# Nanobody mutations against a Serratia marcescens glycosyltransferase

The target is a glycosyltransferase from Serratia marcescens.

Target sequence: MAAVATPGHVYPMLAIARHLIAQGHQVRVMTGALFRERAEAAGANFVPFDAQVDFDYRHLEEHFPARAALPPGNAQMALALKDFFAAPIPLLDRQLRAAIAAEKTDLLMVENCFYGVLPLLQSAERPPVFGIGVTPLSYSSRDAIFYGPRIPPALLPKALTREQLVDEETRVLLDEVQQSFDTALVQAGGRALDRPFTDALIGGCERFLQLATTALEYERDLPSGVRFVGPLRSGCLP

Starting nanobody (VHH) sequence: QVQLQESGGGLVQAGGSLRLSCAASGNTFSINSMGWYRQAPGKEREFVAAITSNGRTYYADSVKGRFTISRDNAKNTVYLQMNSLKPEDTAVYYCASNIGLYWGQGTQVTVSS

Computed backbone of the complex, before any changes:
């Protein structure tokens, strides 16, 4: 399993890991060093992120002072996507591949923001990958991650393109984020994406398990591998 | 391990100019955001400027219009052109990568009145 080093991404993955371990599976968890004790308490083998890509989520302003200097908004989010999610891809890819090579791996599970998996998804020789949606589903058939309020596809004007739904500044920011992902993928030995980076993760997995009911998501065109499995019950945690 | 080496500091009169350089080694410079920060004696370290991998720039209000950040990805180098220097710009200037909290050793800039 692999997750971004924050409670909101790690804890749902550890709930799944605890269940799989109770069924007799061996689980390795790759995430930030801060989560070692929790992963080991779940019965998993812990694999820390390299110190170069690890961070303490409680002190983001110290790790990321340029982002902290920006007002809340699309520019701040775009900077975070470039620096927290795209830039680590080459090193996270090396760690994933090393972990897969060190022991037989029957399945890789990643949460929906672990973009370190993207180079591996482009590989023909890999274990099956399941994605776990721990945030609202972001699949861009007619939605964009950074523009406008979320509008159900049935309410969108059919003549509008994605570019017509956002202002020019927001579109430029989104294109720069995509370029950062493409550059990071090429540096990892992969190739530039032919689709938005979120679509590449969701659509690239053998299965994608969204932790929400379809009543919380818009009706839209989705890859055949996407499944809604409902929220995890927190009553299993103290 | 990333190593950052600042250069170009020194003594300059008010209204003068300096150009700081930061050479990076051992990392994926082309995909990282790079920044300049400064710390005056008895003050907290403050943000000066940042440049993303795509070349987008951000500035602290105190330096907007006077300072220009740039990068050369082929040379793994980031620059800070400082014009119209003021005595309040006197500080140790640090180059940093925003990933992994790598800091340079700093270079002293002193602006005399």
């Amino acid at each position: 399993m692999a997750a971004v080093a924050t409670p909101g991404h790690v804890y749902p993955m550890l709930a799944i890991a605890r269940h799989l371990i109770a069924q007799g599976h061996q689980v390795r968890v790759m995430t930030g060093a801060l989560f070692r004790e929790r992963a080991e308490a779940a019965g998993a083998n812990f694999v820390p992120f390299d110190a170069q890509v690890d961070f303490d989520y409680r002190h983001l302003e110290e790790h990321f002072p340029a982002r902290a200097a920006l007002p809340p908004g699309n520019a701040q989010m775009a900077l975070a996507l470039k620096d927290f999610f795209a830039a680590p891809i080459p090193l996270l890819d090396r760690q994933l591949r090393a972990a897969i090579a060190a022991e037989k791996t029957d399945l890789l599970m990643v949460e929906n923001c672990f973009y370190g998996v993207l180079p591996l998804l482009q590989s023909a020789e890999r274990p099956p990958v399941f994605g776990i949606g721990v945030t609202p589903l972001s699949y861009s058939s007619r939605d964009a991650i950074f523009y406008g309020p979320r509008i159900p596809p049935a309410l969108l004007p059919k003549a509008l393109t994605r570019e017509q739904l956002v202002d020019e500044e927001t579109r430029v920011l989104l294109d720069e984020v995509q370029q950062s992902f493409d550059t990071a993928l090429v540096q990892a030995g992969g190739r530039a994406l032919d689709r938005p980076f979120t679509d590449a993760l969701i659509g690239g997995c053998e299965r994608f398990l969204q932790l929400a009911t379809t009543a919380l998501e818009y009706e839209r065109d989705l890859p055949s591998g996407v499944r809604f499995v409902g929220p995890l019950r927190s009553g299993c945690l103290p | 391990q990333v190593q950052l080496q600042e250069s170009g500091g020194g003594l300059v009169q008010a209204g003068g100019s300096l150009r700081l350089s930061c050479a990076a080694s051992g990392n994926t410079f082309s995909i990282n955001s790079m920044g300049w920060y400064r710390q005056a004696p008895g003050k907290e370290r403050e943000f000066v400027a940042a440049i993303t991998s795509n070349g987008r720039t951000y500035y602290a209000d105190s330096v907007k219009g006077r300072f220009t950040i740039s990068r050369d990805n082929a040379k793994n180098t980031v620059y800070l052109q400082m014009n119209s220097l003021k005595p309040e710009d006197t500080a140790v200037y640090y180059c940093a990568s925003n990933i992994g909290l790598y800091w340079g050793q700093g270079t002293q800039v002193t602006v005399s009145s």

All structures and binding outcomes here are computed predictions, and none has been checked by experiment.

## S33→K, N54→Q and R56→N

This mutant combines S33→K in the binder's CDR1 with N54→Q and R56→N in CDR2. The starting design has no reliable pose on the target, so its residues have no assignable contacts. Together, the mutations weaken predicted binding. The mutant cannot be placed reliably either, which leaves the cause unknown.

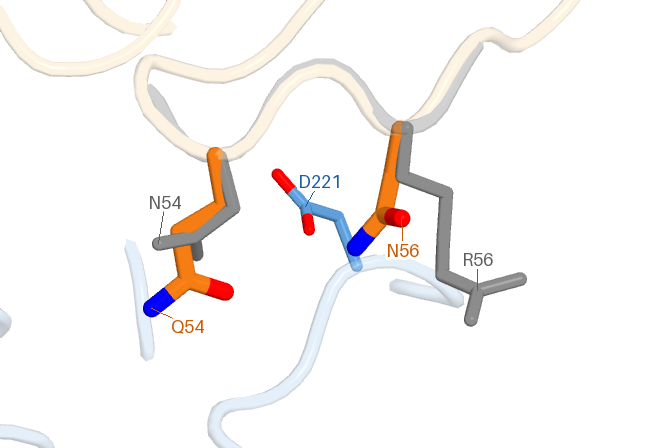
N54→Q and R56→N with target D221, the old binder overlaid on the new pose; old side chains are gray, new ones orange and target residues blue. These views use one predicted model apiece and draw its polar contacts as dashes; a bond that most other predictions lack is treated as absent in the text.

## Y58→V

Y58→V swaps a large aromatic residue in the starting design's CDR2 for a small branched one. Once it is introduced, the nanobody is predicted to become a weaker binder. With both poses uncertain, no particular contact can be blamed.

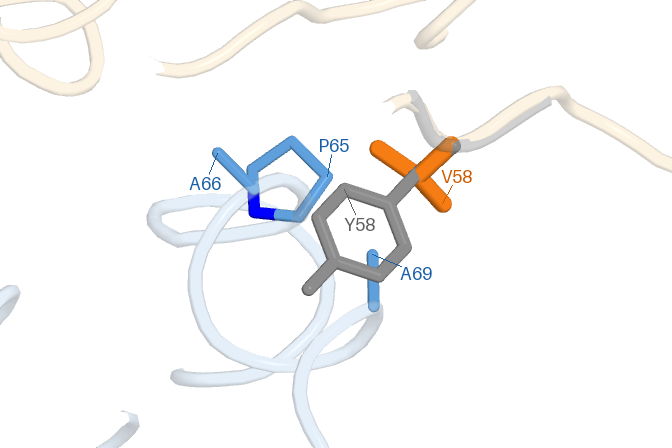
Y58→V with target P65, A66 and A69, the old binder overlaid on the new pose.

## N54→G

N54→G removes an amide side chain from CDR2 and frees the backbone. Of the two, the starting design and this mutant, the better predicted binder is the starting design. Lost hydrogen bonding or a floppier loop could be responsible, but there is no dependable pose to check either idea against.

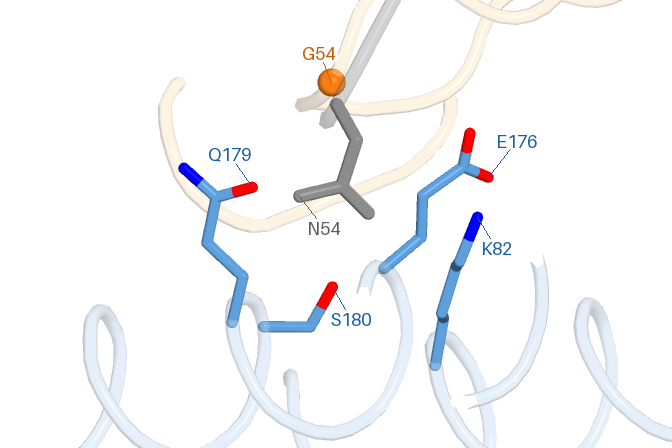
N54→G with target K82, E176, Q179 and S180.

## R56→Y and I99→G

R56→Y takes a positive charge out of CDR2, and I99→G removes a hydrophobic side chain from CDR3. The pair weakens modelled binding. The pose remains unresolved, and the two effects cannot be separated.

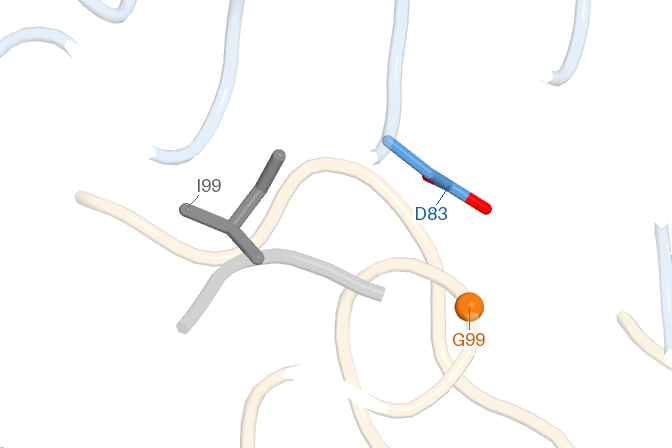
I99→G with target D83, the old binder overlaid on the new pose.

## S53→P and L101→V

S53→P replaces a CDR2 hydroxyl with a rigid ring, while L101→V shortens a CDR3 side chain. With both in place, the nanobody is expected to bind more weakly than the starting design. There is no trustworthy interface to explain why.

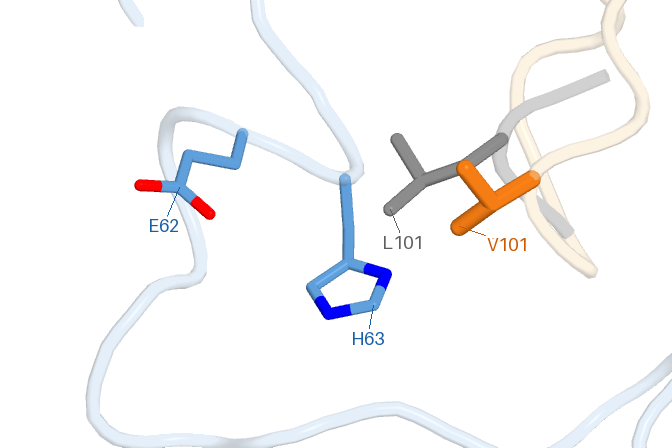
L101→V with target E62 and H63.

## S33→M and I99→Y

S33→M and I99→Y put larger side chains into CDR1 and CDR3. Between the starting design and this mutant, the prediction favors the starting design. The added bulk yields no well-defined binding mode.

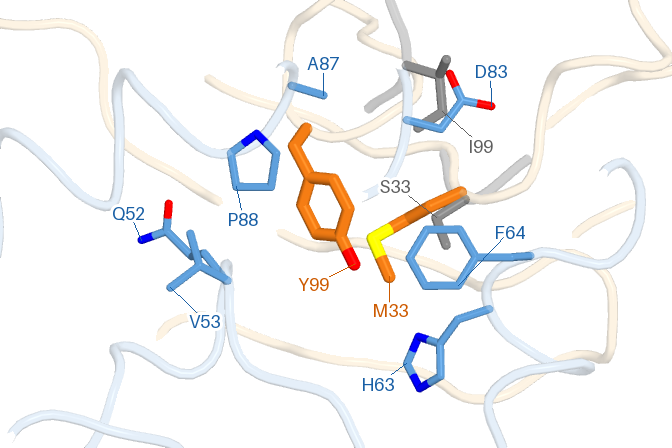
I99→Y and S33→M with target V53, F64, D83, A87 and their neighbors, the old binder overlaid on the new pose.

## L101→Q

L101→Q turns a hydrophobic CDR3 residue into a polar one of similar size. It weakens predicted binding. Placement is again too uncertain to suggest a reason, and the starting design remains the best design so far.

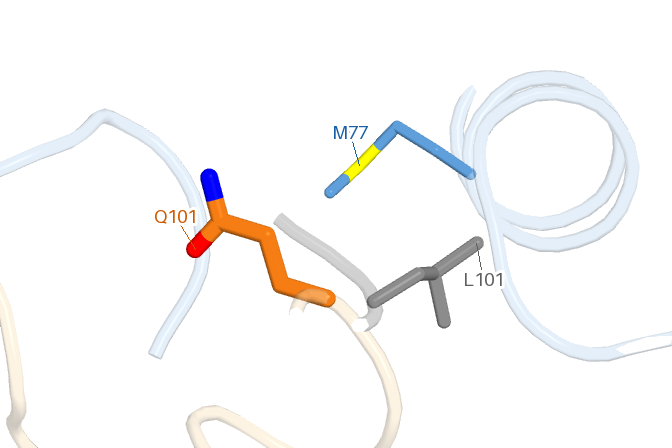
L101→Q with target M77, the old binder overlaid on the new pose.

## I99→P

I99→P exchanges a branched CDR3 side chain for a ring that restricts the backbone. Once it is introduced, the nanobody becomes a tighter predicted binder, and the mutation is carried forward.

A credible pose now appears, with binder P99 resting against target A87 and P88. Proline may hold CDR3 in a shape that fits the site while still offering a nonpolar surface to these residues.

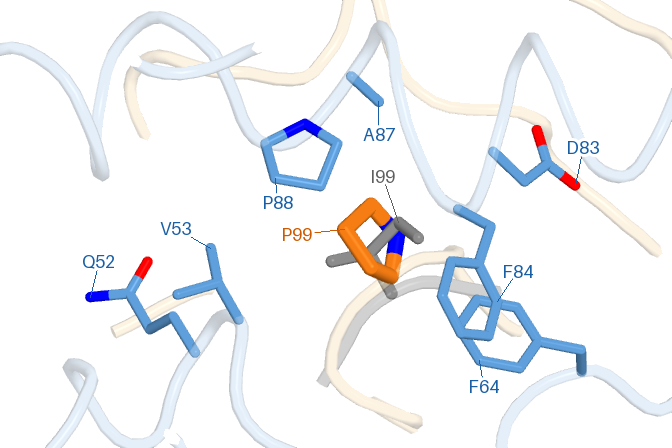
I99→P with target V53, F64, D83, A87, P88 and their neighbors.

## S33→L and G100→L

S33→L and G100→L add leucines to CDR1 and CDR3. In the best design so far, binder S33 hydrogen-bonds to target D83, and binder G100 makes a backbone-to-backbone hydrogen bond with target Q52. Of the two designs, the better predicted binder is the best design so far, by a wide margin.

The mutant no longer settles into a clear pose. Leucine cannot replace the serine hydroxyl as a partner for the target's aspartate, which is a plausible cause, although neither mutation is tested alone.

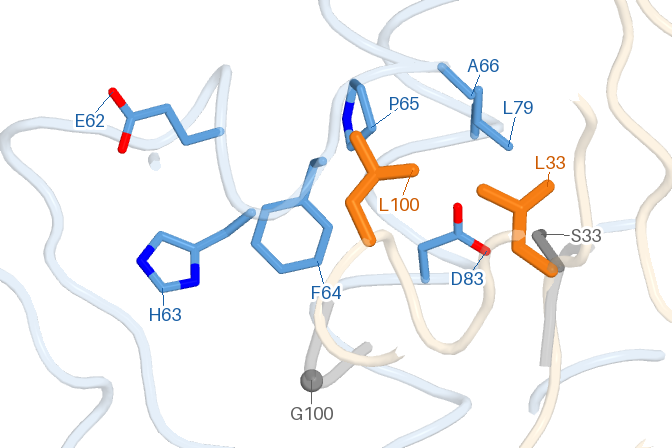
G100→L and S33→L with target H63, F64, L79, D83 and their neighbors, the mutant overlaid on the earlier design's pose.

## I31→L and G100→R

This mutant pairs I31→L in CDR1 with G100→R in CDR3. Binder I31 lies against target A87, P90, T183 and Q187, while G100 has its backbone bond to target Q52. The mutations greatly improve predicted binding, and both are kept.

L31 retains the isoleucine's partners and adds target A184, whereas R100 only grazes target H63. Elsewhere, the backbone of binder S33 gains a hydrogen bond to target D83, and binder S53 gains one to target S180. Binder F47 leaves target A66, and binder P99 leaves target A87 and P88. Leucine branches farther from the backbone and may fit this largely nonpolar helical patch better, but this mutant alone cannot divide the credit.

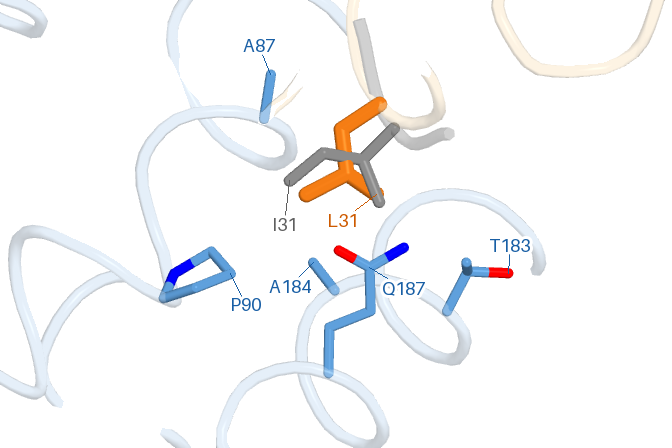
I31→L with target A87, P90, T183, A184 and Q187.

## N98→T

N98→T alters a CDR3 residue that sits against target D83. With threonine there, the nanobody is predicted to become a weaker binder, so N98 stays.

T98 touches target F64, P65 and D83 and hydrogen-bonds to D83. These contacts look favorable and do not explain the loss.

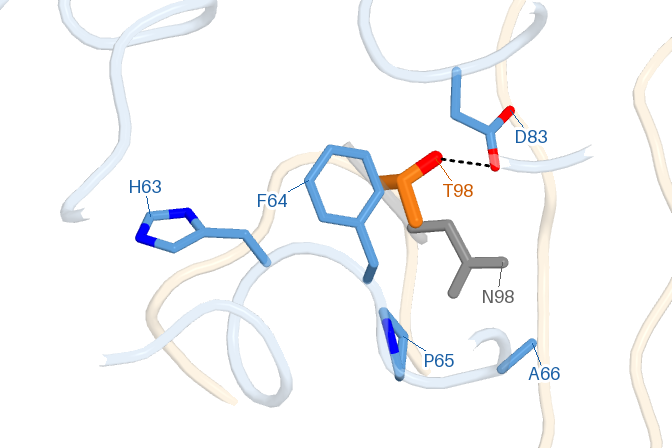
N98→T with target H63, F64, P65, A66 and D83.

## T52→S

T52→S removes a methyl group from a CDR2 residue that leans on target K82. Of the best design so far and this mutant, the better predicted binder is the mutant, which takes its place.

S52 hydrogen-bonds to target K82. Binder Y58 also gains contact with target L79, while binder R56 loses its packing against target E176. Without the methyl, the hydroxyl probably has more freedom to turn toward the lysine's amino group.

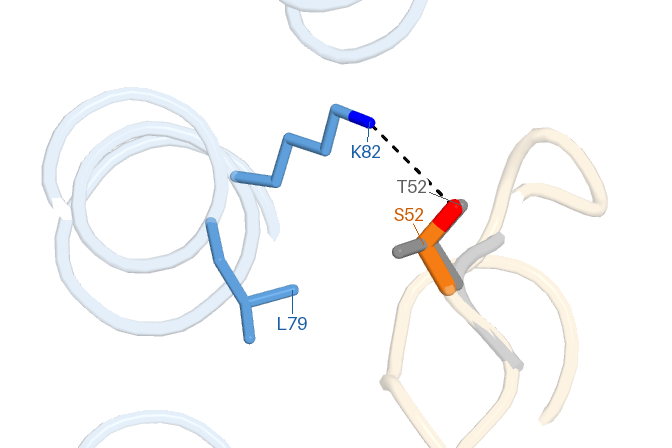
T52→S with target L79 and K82.

## S52→Y

S52→Y puts a large aromatic residue in place of the serine bonded to target K82. It sharply weakens predicted binding, and S52 is retained.

The mutant has no dependable pose. Serine outperforms both threonine and tyrosine here, which suggests that there is little room beside the target's lysine.

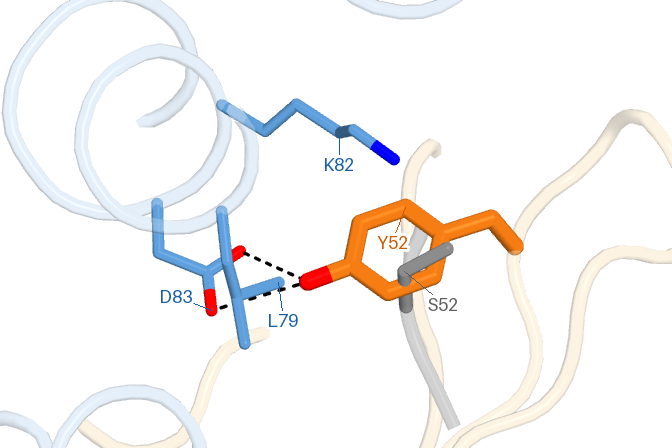
S52→Y with target L79, K82 and D83.

## R56→K and L101→A

R56→K and L101→A shorten side chains in CDR2 and CDR3. Binder R56 forms a salt bridge with target E176, lies along target L173 and sits near the like charge of target K82. Binder L101 only brushes target A51, Q52, D54 and H63. Once both mutations are introduced, the nanobody becomes a much weaker predicted binder, and neither is kept.

K56 preserves the salt bridge but loses target L173. A101 contacts target H63 and P65 and bonds backbone to backbone with H63, and binder Y37 gains a hydrogen bond to the P65 backbone. However, binder N54 and Y58 stop packing against target E176 and L79, respectively, and binder R100 loses a hydrogen bond to the backbone of target E62. The thinner CDR2 packing may outweigh the gains, though either mutation could be responsible.

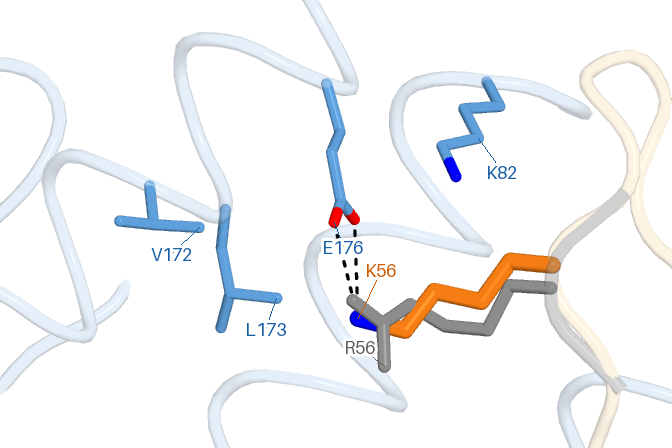
R56→K with target K82, V172, L173 and E176.

## L31→I

L31→I restores the original CDR1 residue where leucine touches target A87, P90, T183, A184 and Q187. Between this mutant and the best design so far, the latter is by far the better predicted binder, so L31 stays.

I31 no longer reaches target A184. Binder S30 loses its hydrogen bond to target Q187, binder R100 loses its bond to target E62, and binder N98 separates from target F64. New contacts from binder N27, F47 and R100 to target Q187, A66 and Q52, respectively, apparently do not compensate. Because this lone mutation swaps one isomer for another, it points to side-chain shape at position 31 as important in itself.

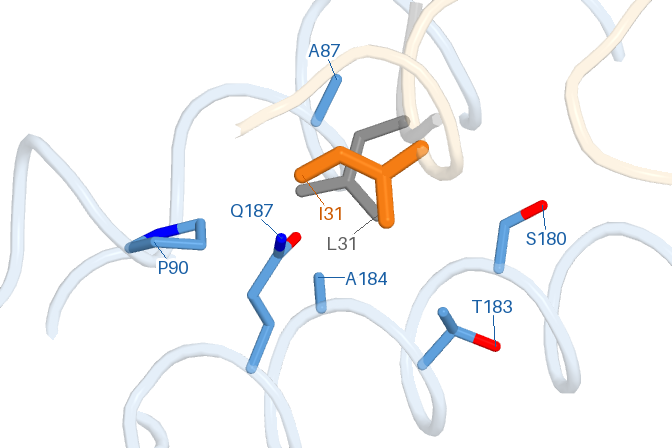
L31→I with target A87, P90, S180, T183, A184 and Q187.

## Y58→H, R100→H and L101→R

This mutant combines Y58→H in CDR2 with R100→H and L101→R in CDR3. In the best design so far, binder Y58 rests on target L70 and L79. Binder R100 contacts target H63 and P65, bonds to H63 through its own backbone, and hydrogen-bonds to the backbone of target E62. Binder L101 hardly engages the target. The three mutations improve predicted binding and are carried forward.

H58 keeps only target L70, and H100 keeps the interactions with target H63 and P65 but not E62. R101 now hydrogen-bonds to the backbones of target A51 and D54, and binder R56 regains its packing against target E176. Arginine's long reach and hydrogen-bond donors suit backbone carbonyls, making R101 a plausible contributor, but its effect is not isolated.

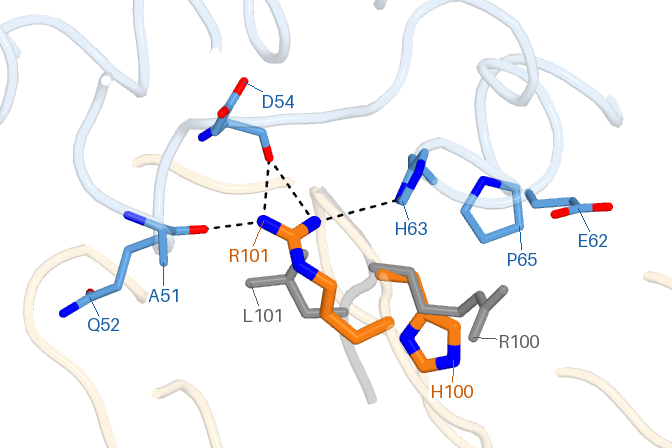
R100→H and L101→R with target A51, Q52, D54, E62, H63 and P65.

## L31→I, H58→Y and P99→F

L31→I, H58→Y and P99→F alter all three CDRs. Beforehand, L31 occupies the patch around target A184, H58 touches target L70, and P99 sits against target V53 and F64. With these mutations, the nanobody is predicted to become a far weaker binder, and none is kept.

I31 loses target T183 and A184, while Y58 still touches target L70. F99 adds contacts with target Q52 and P88 and a backbone bond with target H63, and binder W103 meets target P65. Meanwhile, binder H100 loses its packing and part of its hydrogen bonding with target H63, and binder R56 no longer packs against target E176. L31→I is harmful alone and probably contributes here, and the bulky phenylalanine may also disturb CDR3.

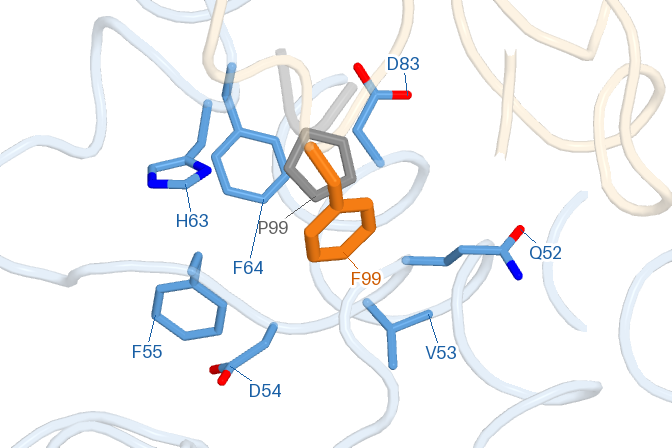
P99→F with target Q52, V53, H63, F64 and their neighbors.

## The resulting design

The best design overall carries I31→L, T52→S, Y58→H, I99→P, G100→H and L101→R. It has a confidently modelled interface and is predicted to bind far better than the starting design.

Final sequence: QVQLQESGGGLVQAGGSLRLSCAASGNTFSLNSMGWYRQAPGKEREFVAAISSNGRTHYADSVKGRFTISRDNAKNTVYLQMNSLKPEDTAVYYCASNPHRYWGQGTQVTVSS

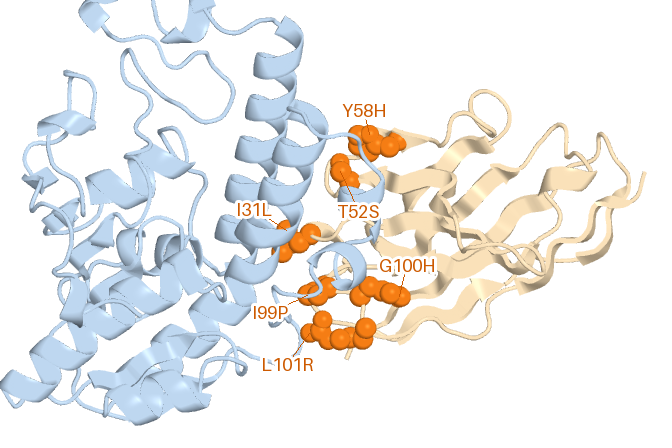
The whole final complex, with the target in pale blue, the binder in pale orange and side chains that differ from the start as orange spheres.

## What this target wants from a binder

In CDR1, the predictions strongly favor leucine over isoleucine at position 31, facing target A87, P90, T183, A184 and Q187. On either side, the small polar binder residues S30 and S33 hydrogen-bond to target Q187 and D83.

In CDR2, they favor a small hydroxyl side chain, serine, at position 52 beside target K82. Binder S53 and N54 extend the polar network to target S180, with N54 also bonding to target K82 and E176. Arginine at 56 offers both a charge for target E176 and packing for target L173.

In CDR3, they favor asparagine over threonine at 98, next to target D83, and proline at 99, against target V53 and F64. Position 100 bonds to target H63 through its backbone with either arginine or histidine, and arginine at 101 reaches the target loop at A51 and D54. The support for binder H58, H100 and R101 applies only to the three together.

The predictions argue against isoleucine at binder position 31, bulk at 52, glycine at 54, valine at 58 and glutamine at 101, though the last three are tested only without a reliable pose. Larger residues at 33 also fare poorly, always alongside other mutations. Extra contacts at a mutated residue, as with binder T98 or F99, are not enough to make a better predicted binder.